User: The target is Vibrio GspS-beta, a type II secretion system pilot lipoprotein.

Target sequence: MTSVFRFVGRTLLVAAAIISVGCSSQMDQQRELELLADRRAEILSSGLPVNYGSLSIVRAQAKQNRVILEMLYAGDSTLSAQALYQQAEKYYCSNSEILTTLKQGLVYEIRIRNSRGQITVNELISDSTCNPSAAGS

Starting nanobody, numbered sequentially: QVQLVESGGGLVQPGGSLRLSCVDSRSISDVDYVNWYRQAPGKERELVAALILIGFIIYADSVKGRFTISRDNAKNTVYLQMRDLKPEDTAVYYCNLRPGRTGEDTPWGQGTQVTVSS

The two are predicted to dock like this:
């Protein structure tokens, strides 16, 4: 009776250790990504809110892996809110340091409101945004 | 001790082009707010162009379609490409690199003079 209990106890400890290693590695990567998003948002939010003529930067914040940028755009005769966003997306996708963070799993959420407070742009910039052929399976 | 150095100014005829550069001794990869200002004699400093939040670009109405702001992080340099220059563009041009427009931690450089005369 005593020898059977000793075998079972040792076997269970080995199995638990294997499972813990796998889960810990994935949680560490998610935690690092959330810290990256937090640092990114903190840097971007320094000195906000701020007004750049027709564009006001209201807030930058993080939720999980997402950096959320909130703006007000009054518009002008030459550039719609959608055109402003599309120009910015190209800049995001051509910046090698941003691309590296997107490959790690960081996501930018761009929220643009008009002067009446209505959402005119609400878009995500992710690795699939900048590399759509690689994102297809 | 951040040191900004503006360059690329000069004397040009109306319709000419210049490319201004702004170099920082430190890496600019974490700079999310890039501004170009100018100050003409007897006038207040005014914003000319901004590249903010990584990729959002705003220009003063007086320079839209003629000026282009850009950056090259590998060279720690920001640019202001000026085309179709006019006498009213005559000013000292300054860059400002910081997280916000209050920018008290990054002192102004000496600027670069642009003179447009016939």
């Amino acid at each position: 009776m005593t020898s059977v209990f000793r075998f079972v106890g040792r076997t269970l400890l080995v199995a638990a250790a294997i499972i813990s290693v796998g889960c810990s590695s994935q949680m560490d990567q998610q935690r690092e990504l959330e810290l990256l998003a937090d640092r990114r948002a903190e840097i971007l939010s320094s000195g906000l809110p701020v007004n750049y003529g027709s564009l006001s930067i209201v807030r930058a914040q993080a939720k999980q892996n997402r950096v959320i940028l909130e703006m007000l755009y009054a518009g002008d005769s030459t550039l719609s809110a959608q055109a402003l966003y599309q120009q910015a997306e190209k800049y995001y996708c051509s910046n090698s340091e941003i691309l590296t963070t997107l490959k790690q799993g960081l996501v930018y959420e761009i929220r643009i409101r008009n002067s009446r407070g209505q959402i005119t742009v609400n878009e995500l910039i992710s690795d699939s945004t900048c590399n759509p052929s690689a994102a297809g399976s | 001790q951040v040191q900004l150095v503006e360059s690329g100014g000069g004397l040009v005829q109306p319709g000419g082009s210049l490319r201004l550069s702004c170099v920082d001794s430190r890496s600019i990869s974490d700079v999310d707010y890039v501004n170009w200002y100018r100050q003409a004699p007897g006038k207040e400093r005014e914003l000319v162009a901004a590249l903010i939040l990584i990729g959002f670009i705003i220009y003063a109405d007086s320079v839209k379609g003629r000026f282009t702001i850009s950056r090259d992080n590998a060279k720690n340099t920001v640019y202001l490409q000026m085309r179709d220059l006019k006498p009213e563009d005559t000013a000292v041009y300054y860059c400002n690199l910081r997280p916000g427009r209050t920018g008290e931690d990054t002192p102004w450089g000496q600027g670069t003079q642009v003179t447009v005369s016939s």

Advisor: All structures and binding effects here come from computation, not from measurement.

User: What happens with the nanobody's leucine 51 to alanine and glycine 55 to methionine?

Advisor: Predicted binding is far weaker, and no reliable pose emerges. In CDR2, Leu51 rests against target Tyr91, while Gly55 skims target Gln87, Ala88, Tyr91 and Tyr92. Lost nonpolar contact or crowding could be responsible.

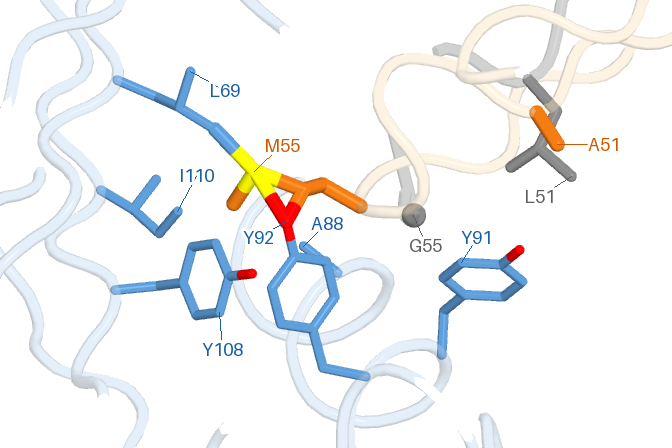
Leucine 51 to alanine and glycine 55 to methionine near target Tyr91 and Tyr92, with old side chains gray, new ones orange and target residues blue. Dashes in these pictures mark polar contacts in a single prediction; the description keeps to bonds found in a majority of the models.

User: And aspartate 30 to methionine with isoleucine 54 to glutamate?

Advisor: Computed binding is about the same, so the baseline stays. CDR1 position 30 hardly engages the target either way. Glu54 keeps isoleucine's contacts with target Tyr92 and Ile98, loses Tyr108, and adds a salt bridge to Arg40 and a hydrogen bond to Asn95. Binder Leu53 loses target Met71, so gains and losses may cancel.

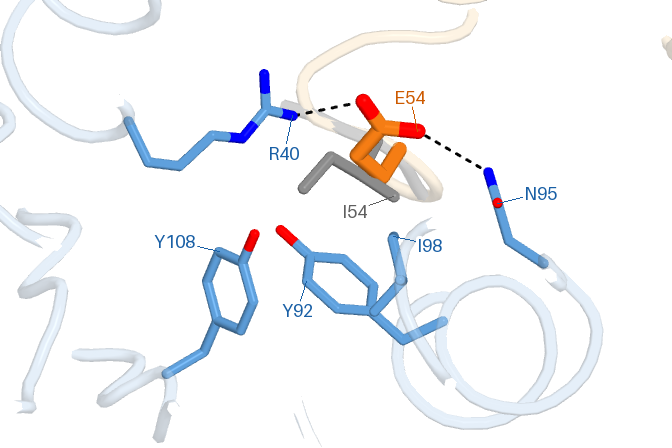
Isoleucine 54 to glutamate, with target Arg40, Tyr92, Asn95 and Ile98.

User: What about phenylalanine 56 to isoleucine plus arginine 101 to tyrosine?

Advisor: Computed binding goes down sharply, leaving the pose uncertain. Binder Phe56 sits among target Met71, Leu84, Ala88 and Ile110, a hydrophobic pocket that isoleucine may fill poorly. Arg101 in CDR3 has no lasting target contact, though its substitution could also matter.

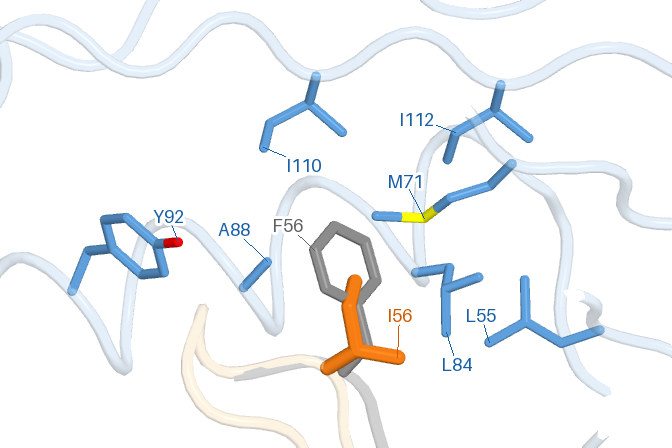
Phenylalanine 56 to isoleucine, with target Met71, Leu84, Ala88 and Ile110.

User: How does tyrosine 33 to arginine with isoleucine 57 to valine fare?

Advisor: Predicted binding is much weaker, with no dependable placement. Binder Tyr33 lies against target Tyr52 and hydrogen-bonds to the Leu44 backbone, while binder Ile57 touches target Tyr91. Replacing a ring with a charge in that nonpolar setting may be costly, but the substitutions are not separated.

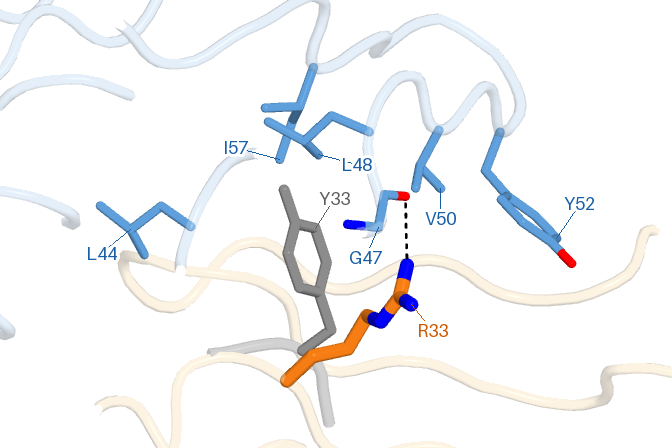
Tyrosine 33 to arginine, with target Leu44, Val50 and Tyr52.

User: And glycine 55 to arginine alone?

Advisor: This design's computed binding goes down steeply, and its pose is unresolved. Glycine lies close to the target helix bearing Ala88 and Tyr91, so there is probably no room for a long side chain. The loop may also need glycine's backbone flexibility.

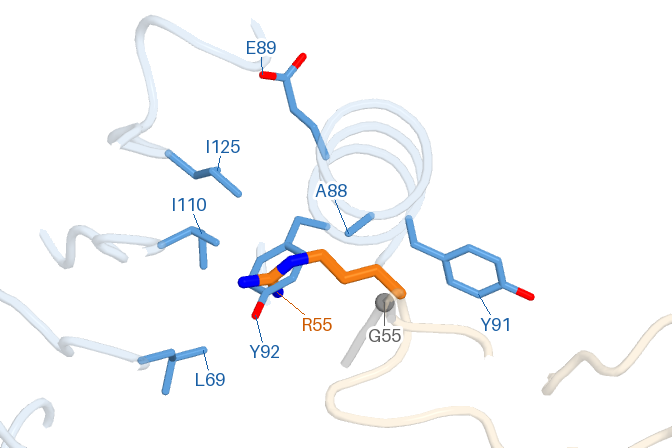
Glycine 55 to arginine, overlaid on the baseline pose, with target Ala88, Tyr91 and Tyr92.

User: What about alanine 50 to glutamine with phenylalanine 56 to tyrosine?

Advisor: Predicted binding is far weaker, without a trustworthy pose. Binder Ala50 meets target Tyr52, where glutamine may be too bulky, and Tyr56 would bring a hydroxyl into the hydrophobic pocket. Either could contribute.

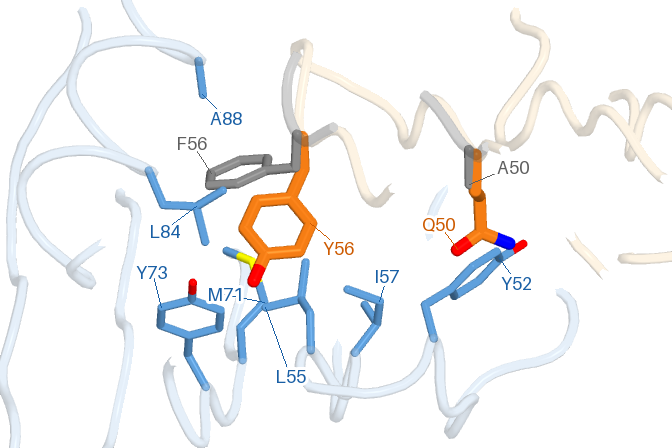
Alanine 50 to glutamine and phenylalanine 56 to tyrosine, overlaid on the baseline pose, with target Tyr52, Met71 and Leu84.

User: Suppose phenylalanine 56 to tyrosine comes with leucine 53 to phenylalanine instead?

Advisor: Computed binding goes down, and the pose shifts. Like leucine, Phe53 contacts target Ile57 and Leu69 and makes a backbone hydrogen bond to Tyr92, but it trades Met71 for Leu44. Tyr56 leaves target Met71, Ala88 and Ile110 and hydrogen-bonds to the Tyr52 backbone, suggesting the pocket disfavors its hydroxyl. Binder Asn35 also loses its hydrogen bond to target Tyr52.

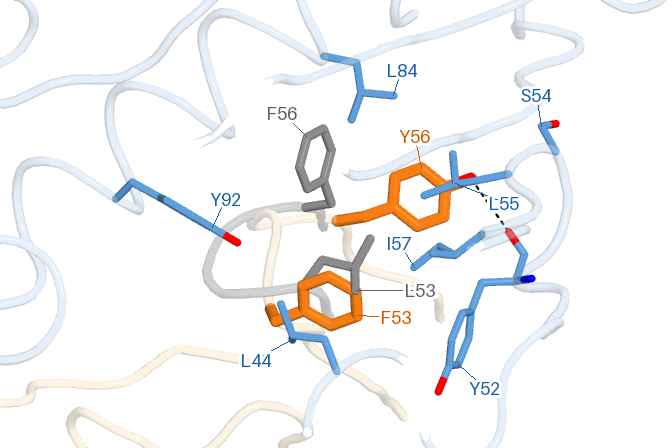
Leucine 53 to phenylalanine and phenylalanine 56 to tyrosine, with target Leu44, Tyr52, Leu55 and Leu84.

User: What does isoleucine 57 to tryptophan do?

Advisor: It makes predicted binding much weaker, and no convincing complex forms. The large indole ring may not fit where isoleucine lies against target Tyr91.

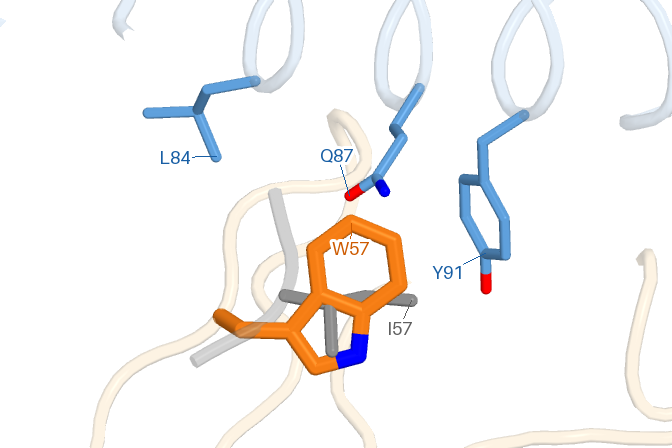
Isoleucine 57 to tryptophan, with target Leu84, Gln87 and Tyr91.

User: And asparagine 35 to isoleucine with isoleucine 57 to threonine?

Advisor: Computed binding goes down a long way, with the pose undetermined. Binder Asn35 hydrogen-bonds to target Tyr52, which an isoleucine side chain cannot do. Threonine also offers target Tyr91 less nonpolar surface, and this design cannot apportion the loss.

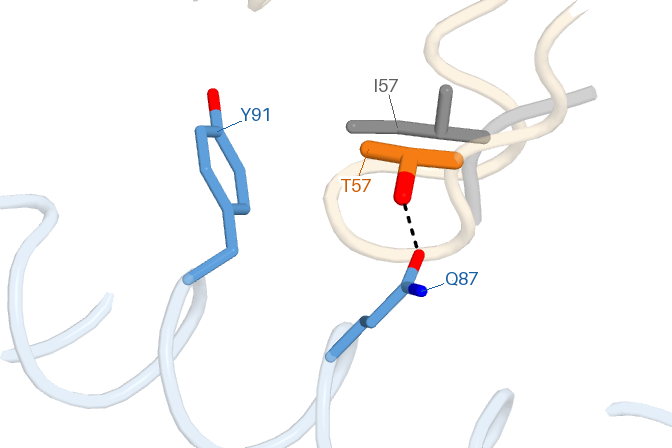
Isoleucine 57 to threonine, with target Gln87 and Tyr91.

User: How about aspartate 32 to asparagine?

Advisor: Predicted binding is stronger, and this becomes the baseline. In CDR1, Asp32 forms a salt bridge with target Arg40 and touches Leu44; Asn32 instead hydrogen-bonds to the Ile43 backbone. Its amide can donate to a backbone carbonyl, as aspartate cannot, which plausibly outweighs the lost charge pair. Elsewhere, binder Ile57 gains target Gln87, while binder Leu53 and Ile54 lose target Met71 and Tyr108, respectively.

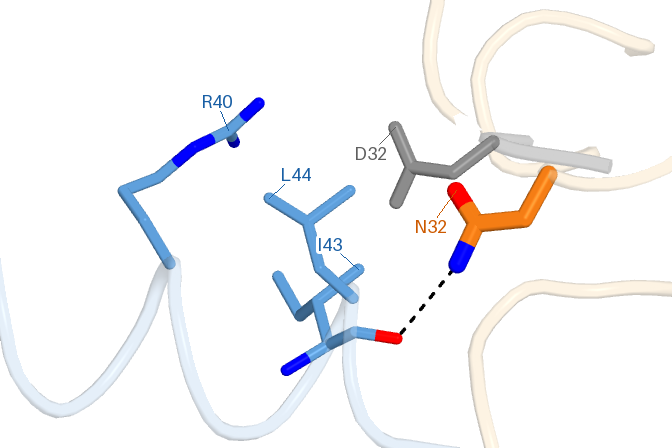
Aspartate 32 to asparagine, with target Arg40, Ile43 and Leu44.

User: What about tyrosine 33 to proline with isoleucine 52 to methionine?

Advisor: Computed binding goes down heavily, and the placement is unreliable. In this baseline, binder Tyr33 covers target Val50 and Tyr52 and hydrogen-bonds to the Ser46 backbone, while binder Ile52 meets target Tyr52 and Ile57. Proline removes the aromatic ring and constrains the backbone; flexible methionine may also fit less snugly.

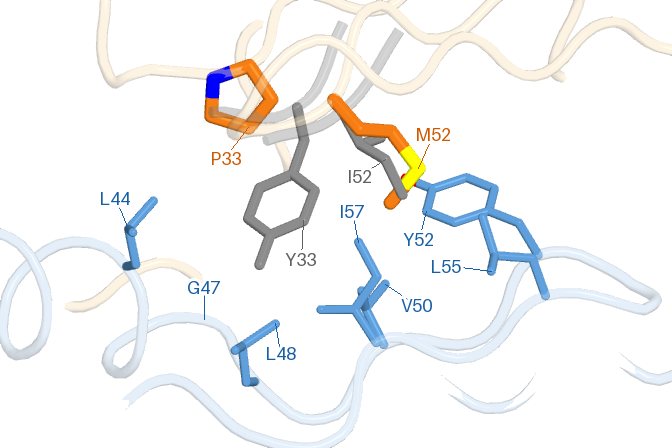
Tyrosine 33 to proline and isoleucine 52 to methionine, with target Val50, Tyr52 and Ile57.

User: And tyrosine 33 to phenylalanine with isoleucine 54 to glutamate?

Advisor: Computed binding goes up, and both substitutions enter the baseline. Phe33 gives up the hydroxyl's bond to target Ser46 but adds Gly47 and Leu48 to its Val50 and Tyr52 contacts. Binder Asn32 now also bonds to the target's Leu44 and Ser46 backbone. Glu54 keeps target Ile98, loses Tyr92 and hydrogen-bonds to Asn95. Its earlier neutral pairing hints that Phe33 matters more, but neither is isolated.

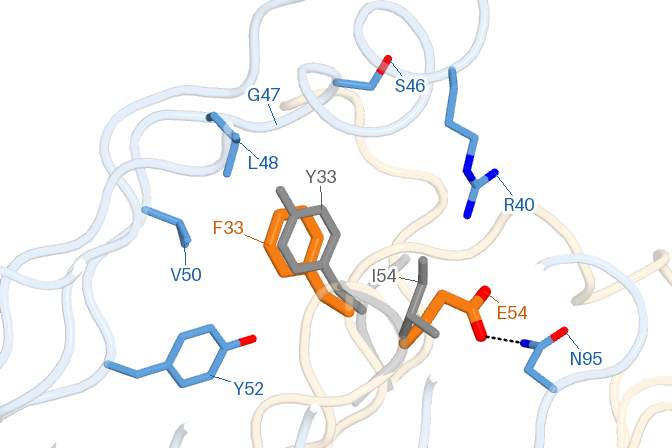
Tyrosine 33 to phenylalanine and isoleucine 54 to glutamate, with target Gly47, Leu48, Val50, Tyr52 and Asn95.

User: What happens with asparagine 32 to aspartate and isoleucine 57 to glutamine?

Advisor: Predicted binding is far weaker. Asp32 regains the salt bridge to target Arg40 but forfeits the backbone bonds to Ile43, Leu44 and Ser46, consistent with the earlier preference for asparagine. Gln57 only grazes target Tyr91, where isoleucine makes firm contact, so both substitutions may cost something.

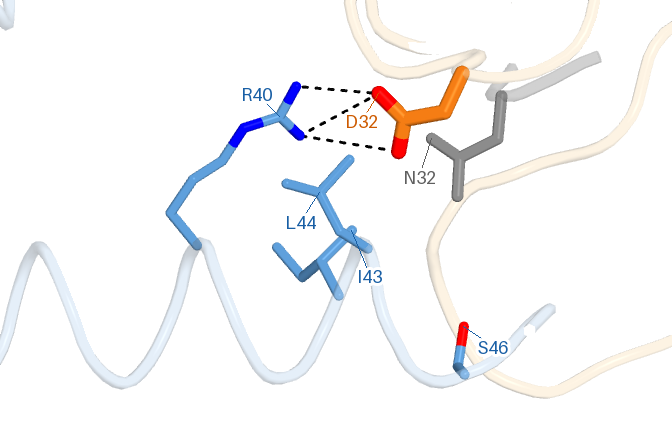
Asparagine 32 to aspartate, with target Arg40, Ile43, Leu44 and Ser46.

User: And leucine 51 to serine with glycine 55 to serine?

Advisor: Here computed binding goes down markedly. Ser55 hydrogen-bonds to target Tyr92, which glycine only brushes, but Ser51 loses leucine's contact with target Tyr91. Binder Ile57 also loses that ring, and binder Phe56 loses target Tyr92. The new bond apparently cannot offset the looser packing.

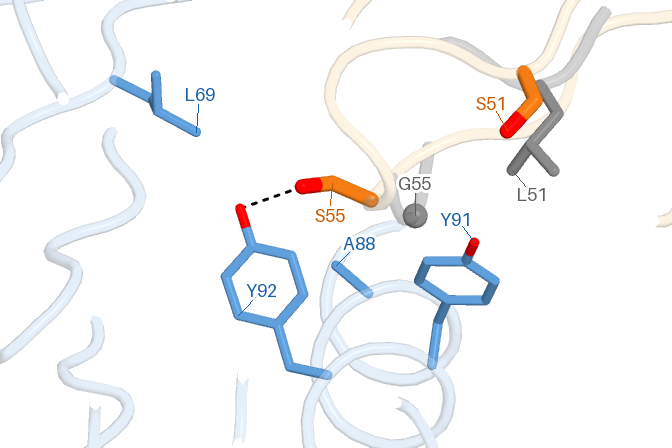
Leucine 51 to serine and glycine 55 to serine, with target Tyr91 and Tyr92.

User: What about isoleucine 57 to threonine with proline 99 to arginine?

Advisor: Predicted binding is stronger, and both are kept. Thr57, branched like isoleucine, preserves the contact with target Tyr91. In CDR3, Arg99 makes a backbone hydrogen bond to target Ser46, which proline scarcely reaches. Binder Leu53 gains target Leu48, and framework Asn73 bonds to target Glu97. Neither substitution earns sole credit, but threonine's tolerance here suggests that replacing Asn35 drove the earlier loss.

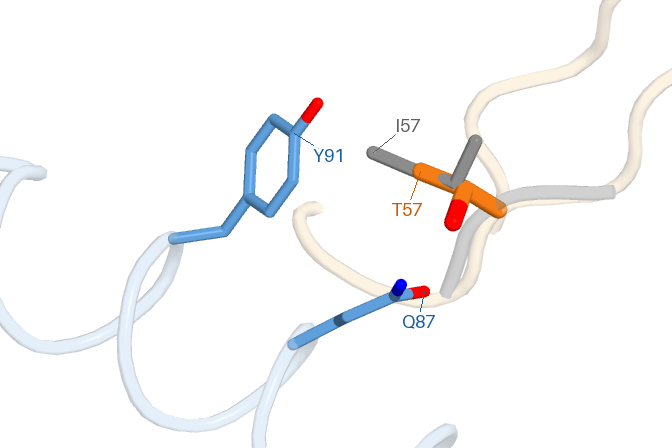
Isoleucine 57 to threonine, with target Gln87 and Tyr91.

User: Which design is best overall?

Advisor: This latest one, carrying Asn32, Phe33, Glu54, Thr57 and Arg99. Its predicted binding is far stronger than the starting nanobody's, and its modelled interface is confident.

Final sequence: QVQLVESGGGLVQPGGSLRLSCVDSRSISDVNFVNWYRQAPGKERELVAALILEGFTIYADSVKGRFTISRDNAKNTVYLQMRDLKPEDTAVYYCNLRRGRTGEDTPWGQGTQVTVSS

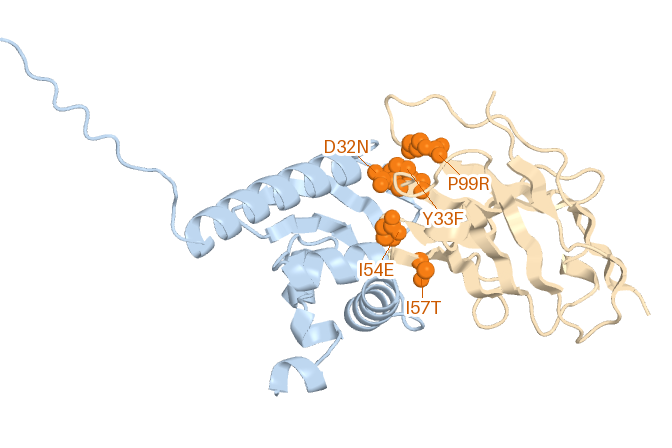
The final complex, with the target pale blue, the binder pale orange and side chains that differ from the start as orange spheres.

User: What does this target want from a binder?

Advisor: The predictions favor a hydrophobic CDR2 with polar contacts around it. Binder Phe56 fills the pocket around target Met71, Ala88 and Ile110, while binder Leu53 meets target Leu44, Leu48, Ile57 and Leu69. Target Tyr91 suits leucine at binder position 51 and a compact, branched side chain at 57, with glycine at 55. Target Tyr52 is met by small Ala50, aliphatic Ile52 and hydrogen-bonding Asn35 on the binder.

Along target residues 43 to 50, the predictions favor a neutral amide at binder position 32, an aromatic ring at 33 and a backbone hydrogen bond from 99. Glutamate at 54 is accommodated beside target Asn95.

They disfavor long side chains at 55, tryptophan at 57 and aspartate at 32, despite its salt bridge. With less certainty, because these substitutions come in pairs, they also argue against shrinking Leu51, replacing Phe56 or Asn35, and removing the aromatic ring at 33.